Scientist: How does a small protein grip a site where strand backbone, greasy side chains and polar groups lie side by side? Each polar group that gives up water needs a new partner. The target is a chemotaxis phosphatase CheX-like domain-containing protein from Gammaproteobacteria.

Target sequence: MSEQTIQVFIDGVVRYFHHTNDKEVRVGTPYLVENNNPAAYDITGIIGISGPYRGCVYFTAPRILLKHLLLSIGESDTSNEHIFDLVGEVANTISGNARSTFGHEFMISVPVMIEGAPNHIHLPAQLRSYVIPVYWKSYHAAVVICLEQ

Starting minibinder, 92 residues: SNKKLEKEILDIVEESGGNVEPTEKQLKKQKEQLEEIAKEKKDIEFVFVLAVKPKKGTKHVFVFIPKKSQAKTLIKIVDYLEEVVKEQKKKQ

This is the structural model for those sequences.
Amino acid sequence: MSEQTIQVFIDGVVRYFHHTNDKEVRVGTPYLVENNNPAAYDITGIIGISGPYRGCVYFTAPRILLKHLLLSIGESDTSNEHIFDLVGEVANTISGNARSTFGHEFMISVPVMIEGAPNHIHLPAQLRSYVIPVYWKSYHAAVVICLEQ
Amino acid sequence: SNKKLEKEILDIVEESGGNVEPTEKQLKKQKEQLEEIAKEKKDIEFVFVLAVKPKKGTKHVFVFIPKKSQAKTLIKIVDYLEEVVKEQKKKQ
């Protein structure tokens, strides 16, 4: 996967947080991991990708990050339902931003939310994960890209 | 083919010893999404997620990106998975 492709997802993360009027977001250096130890936190939103790219993209974050993110966007209800909706919205926004760049044939799915950290992620093809670290305030999250062209 | 997808999922469940991690609530949500996708006028992509945790193992998540035409087959598979989860509860 090219640096230009990864940058599109980095831009999507930055755009999401700037849309929330929060300028404290930082994005770390992307790195490659083996699928036997995936990056995962408490809540994960997964989006399937097809077209010129095939695989999935997911956003994963600690529960506490998502709770504070809800509060920062003016949502006082930090129930599990709202937290799951938020993580799905973040993943959807990041993938939607990529679609704007890669064109109409870049197809994204409705997000699927997972509670709890998986140890292994199995994709339709044997892919390696590229992890984009995300730092927001004192919290750590990640966007994980498992795509092939 | 639909039979290949079904066999792959059944093999995953069997290899895990029937220890499917999604709750009945999570399976119901995925089923509702599949039912809406089956009704959609436009082709949209969807993801199907299966999580298993073998008794002597770690949690595995399988991500499938099926075609719209496979949505009805996946609904049948979710019906089967709901039964597997119910049987797990009886053993507890």

Colleague: All structures and all effects on binding here are computed, not measured. Each trial is compared with the parent sequence, meaning the best design so far.

Scientist: Take H60→L, in the binder's second strand. Does binding drop?

Colleague: Yes, it is predicted to drop. H60 rests against target H120 and H122 and hydrogen-bonds to H122. Leucine keeps only the H120 contact, and the binder shifts, losing a backbone bond from its K59 to target N119. New contacts, including a bond from binder E8 to target H122, apparently don't compensate.

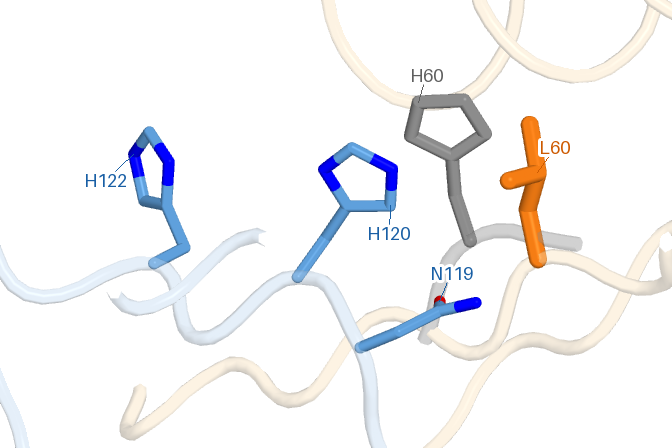
H60→L near target N119, H120 and H122, with the old side chain gray, the new one orange and target residues blue. Only one of the repeated predictions is pictured each time, with dashes for its possible hydrogen bonds; the text follows the consensus of the predictions, so the two can differ.

Scientist: Is V61→E an upgrade over the parent sequence?

Colleague: No, it's a large predicted downgrade. Binder V61 pairs its backbone with target H120 and H122 while its side chain lies against P118. With glutamate, no reliable complex emerges. A charge is probably costly in this sheltered spot.

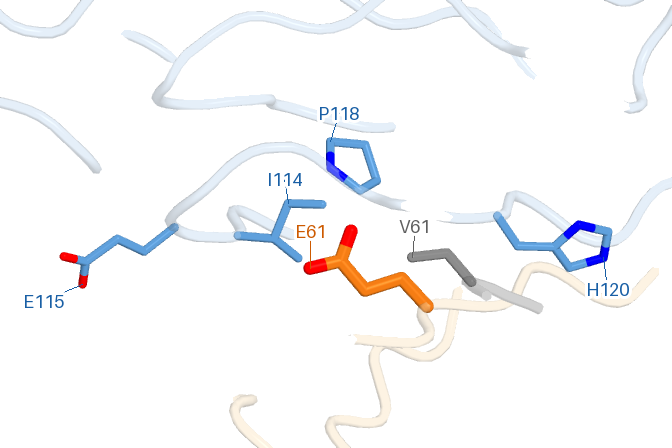
V61→E beside target I114, E115, P118 and H120.

Scientist: Does K59→I, in the loop before that strand, make the binder stickier?

Colleague: No, about equally sticky in the prediction. Lysine hydrogen-bonds to the backbone of target E115 and touches P118. Isoleucine exchanges these for contact with I114, keeping the backbone bonds to N119 and H120. It looks like an even trade, and K59 stays.

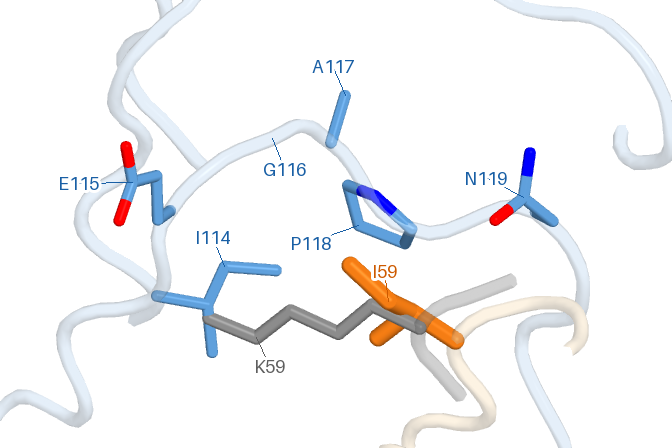
K59→I near target I114, E115, P118 and N119, with the old binder laid onto the new pose.

Scientist: Judge the Q30→M + V61→D variant: does binding drop?

Colleague: Yes, predicted binding falls sharply. Q30, in the binder's second helix, only grazes target V112, whereas V61 sits within the strand pairing. The variant has no dependable docked arrangement. Neither mutation is isolated, but the result resembles that for glutamate, making the acid at 61 the likelier cause.

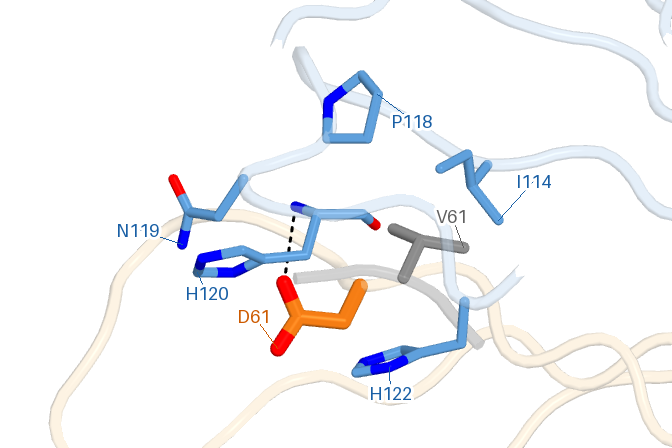
V61→D beside target I114, P118, H120 and H122.

Scientist: Is F62→Y, in the second strand, an upgrade?

Colleague: Yes, it's a predicted upgrade, and Y62 enters the parent sequence. Both rings lie against target H122, so that contact doesn't explain the gain. Elsewhere, binder E45 gains a hydrogen bond to the backbone of target G51, and the backbone of binder F46 gains one to target S50. The benefit may be indirect.

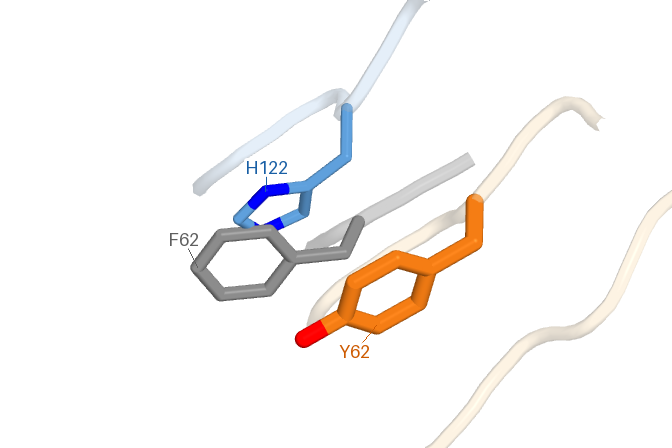
F62→Y beside target H122.

Scientist: Does V47→A + T58→E make it stickier?

Colleague: Yes, stickier as modelled, and both loop mutations carry forward. V47 touches target G48, I49, I108 and S109, while alanine keeps just G48 and I49. E58 preserves threonine's contact with target N119 and hydrogen bond to H120, and adds packing against H120. Binder I44 now meets target M107, and a backbone bond from binder E45 to target S50 replaces the bonds gained with Y62. Either mutation, or both, could be responsible.

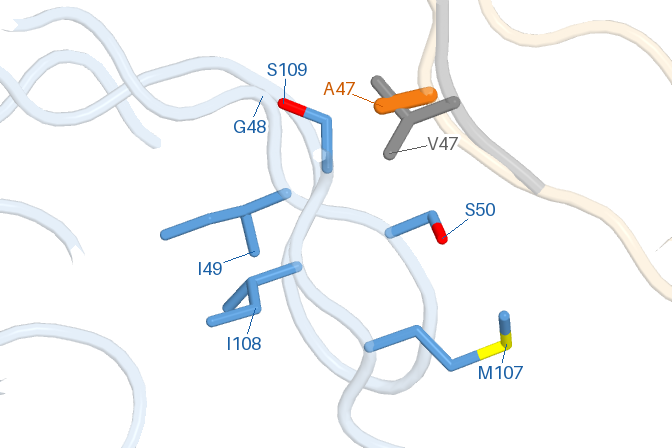
V47→A among target G48, I49, S50, M107, I108 and S109.

Scientist: With A47→N, does binding drop?

Colleague: Yes, the computed drop is steep. Asparagine keeps alanine's contacts and adds hydrogen bonds to target S50 and the backbone of G48, M107 and S109, while binder E45 loses its backbone bond to S50. Perhaps fitting a larger, polar group here and stripping away its water costs more than the new bonds repay.

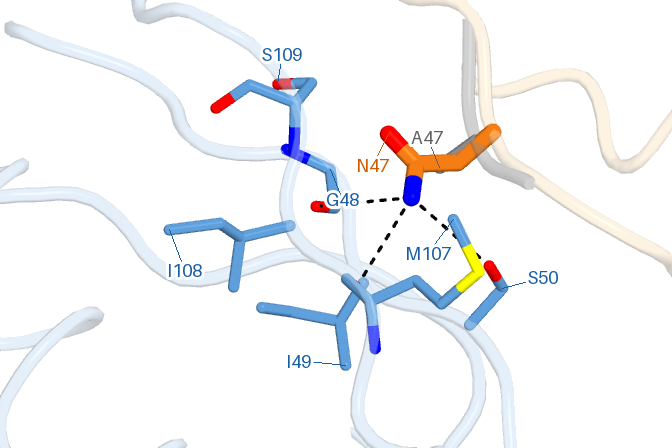
A47→N among target G48, I49, S50, M107 and S109.

Scientist: Is H60→Q an upgrade over the parent sequence?

Colleague: No, the prediction is a sideways move, so H60 stays. Glutamine gives up packing against target H122 but still hydrogen-bonds to it and touches H120. Leucine lacks that bond and fares worse, which suggests that the polar link matters more than the ring.

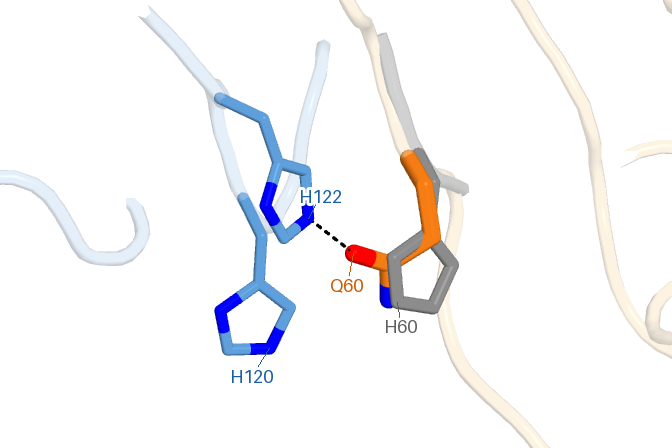
H60→Q beside target H120 and H122.

Scientist: Does K59→G + Y62→Q make the binder stickier?

Colleague: No, it's expected to be far less sticky. In the parent sequence, K59 bonds to target E115, N119 and H120, and Y62 leans on H122. The variant can't be placed on the target with confidence. Glycine may loosen the approach to the strand, and glutamine removes an aromatic face, but their effects can't be separated.

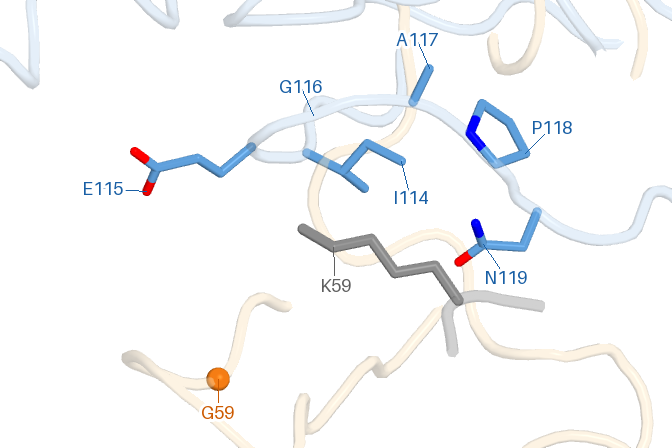
K59→G near target E115, P118 and N119, with the variant laid onto the earlier design's pose.

Scientist: Consider F46→Y. Does binding drop?

Colleague: No, predicted binding holds steady. Either ring in this binder loop only brushes target S50 and M107. The backbone bond from binder E45 to target S50 disappears at no evident cost, and the parent sequence keeps F46.

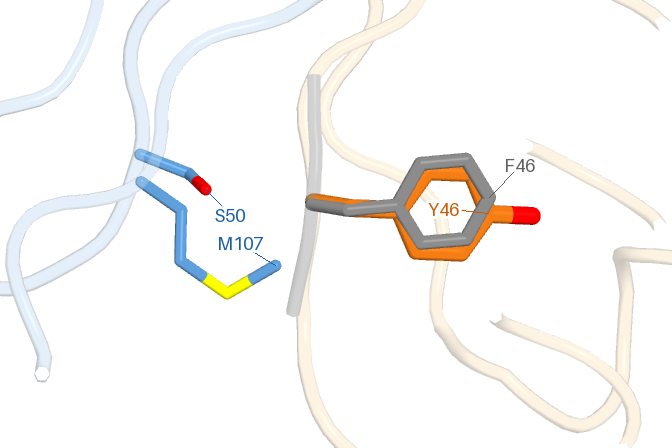
F46→Y near target S50 and M107.

Scientist: Is K29→M + Q30→H, in the second helix, an upgrade?

Colleague: No, it's computed as a sideways move, and neither is kept. Methionine settles against target V110, which lysine hardly reaches, and histidine touches V110 as Q30 does in the parent sequence. Elsewhere, binder G57 gains a backbone bond to target N119, while binder E58 loses its hold on N119 and H120. The gains and losses may cancel.

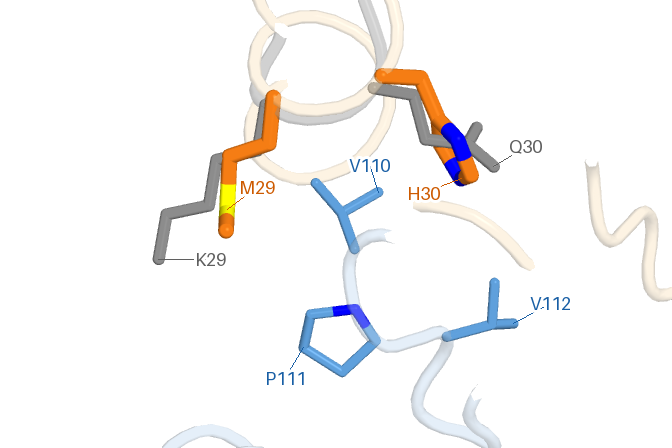
K29→M + Q30→H near target V110, P111 and V112.

Scientist: Does K25→G, in the same helix, make it stickier?

Colleague: No, about equally sticky by prediction, so K25 stays. Lysine forms salt bridges with target E81 and D85, and glycine makes no lasting contact. Salt bridges often yield little net energy because water competes for the charges. New contacts may also compensate: binder Q26 bonds to the backbone of target M113, and binder K29 meets target V110.

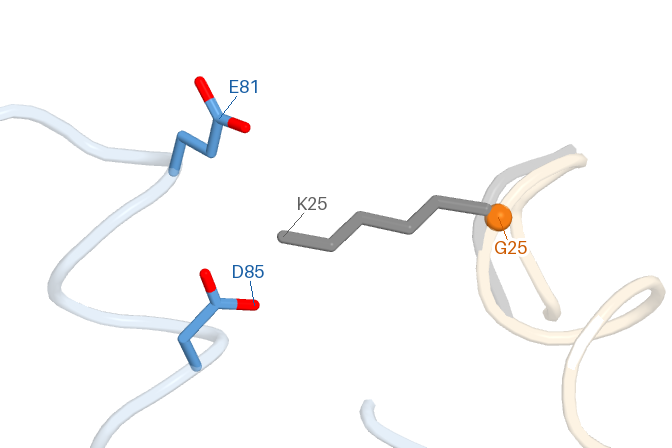
K25→G near target E81 and D85.

Scientist: Judge F46→H: does binding drop?

Colleague: No, modelled binding holds steady, and F46 remains. Histidine skims target S50 and loses the faint touch on M107, while binder I65 moves from target R54 to S50. With phenylalanine, tyrosine and histidine faring alike, this side chain seems to contribute little to the interface.

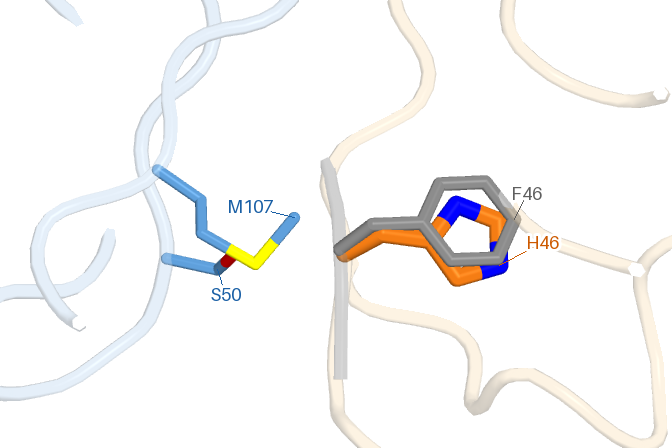
F46→H near target S50 and M107.

Scientist: Is E21→L, in a binder loop, an upgrade?

Colleague: Yes, it's a predicted upgrade, and L21 joins the parent sequence. Both residues lie against target I114, but leucine offers that hydrocarbon side chain a nonpolar partner in place of a charge, probably a better match. Binder Q26 also gains a hydrogen bond to the backbone of target M113.

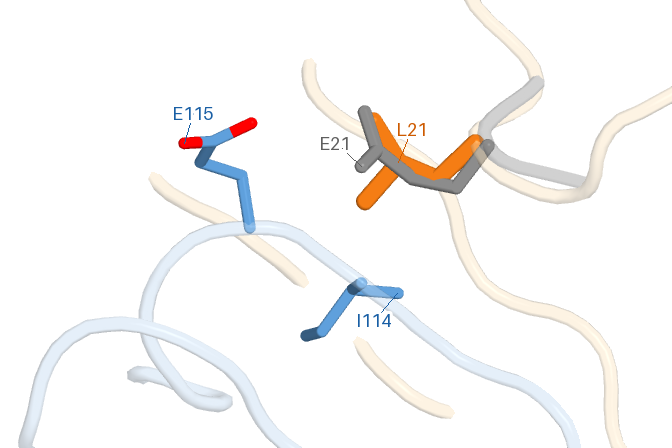
E21→L beside target I114 and E115.

Scientist: Does V63→L, in the second strand, make the binder stickier?

Colleague: No, it's predicted to be less sticky. Valine fits against target C56 and L123. Leucine keeps L123 and the backbone pairing with H122, but leaves C56 for G55 and P124. The shorter, beta-branched valine probably suits both the strand and the space better, and it stays.

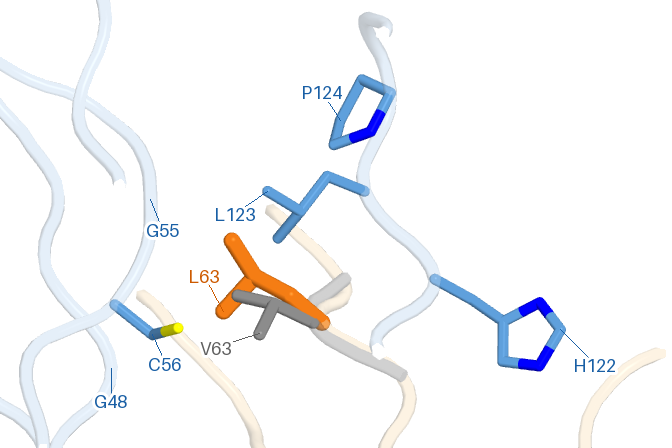
V63→L among target G55, C56, H122, L123 and P124.

Scientist: And with E45→D, does binding drop?

Colleague: No, it holds steady in the prediction. In the parent sequence, this loop glutamate forms a salt bridge with target R54. The shorter aspartate loses that, but its backbone bonds to target S50. The exchange appears even, and E45 is retained.

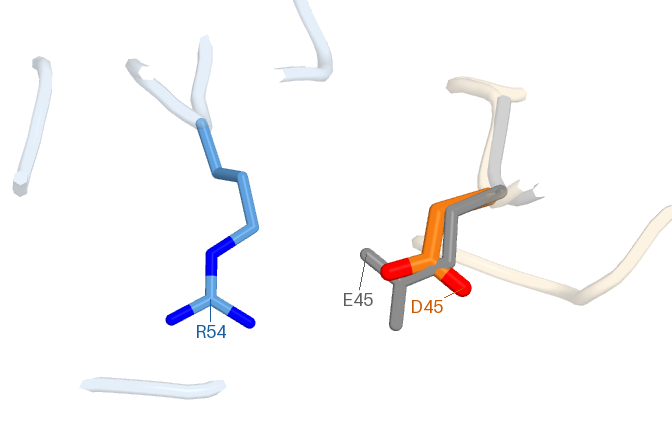
E45→D near target R54.

Scientist: Which design comes out best overall?

Colleague: The one carrying E21→L + V47→A + T58→E + F62→Y. Its predicted binding is far better than the starting design's, and its interface is modelled with confidence.

Its sequence: SNKKLEKEILDIVEESGGNVLPTEKQLKKQKEQLEEIAKEKKDIEFAFVLAVKPKKGEKHVYVFIPKKSQAKTLIKIVDYLEEVVKEQKKKQ

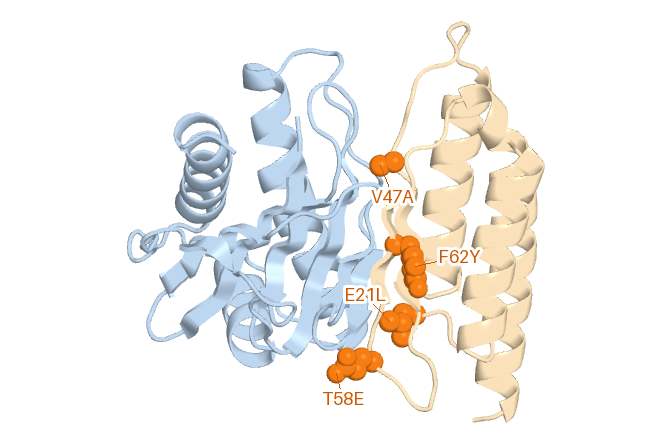
The whole final complex, with the target pale blue, the binder pale orange and side chains that differ from the start as orange spheres.

Scientist: So what does this target want from a binder?

Colleague: The predictions favor backbone pairing between binder residues 59 to 63 and target N119, H120 and H122. Along that stretch they favor compact, nonpolar valines at 61, against target I46 and P118, and at 63, against target C56 and L123. Binder position 60 does best with a hydrogen-bonding partner for target H122, either histidine or glutamine, and 62 with tyrosine.

Around that core, they favor leucine at binder position 21 against target I114 and, tested only as a pair, a small alanine at 47 with glutamate at 58. Binder positions 25, 29, 30, 45 and 46 tolerate some change, as does 59 with isoleucine.

They argue against an acid at 61, asparagine at 47, leucine at 60 or 63, and glycine at 59 combined with glutamine at 62. At the close-fitting positions, a side chain's size and polarity appear to matter more than how many contacts it adds.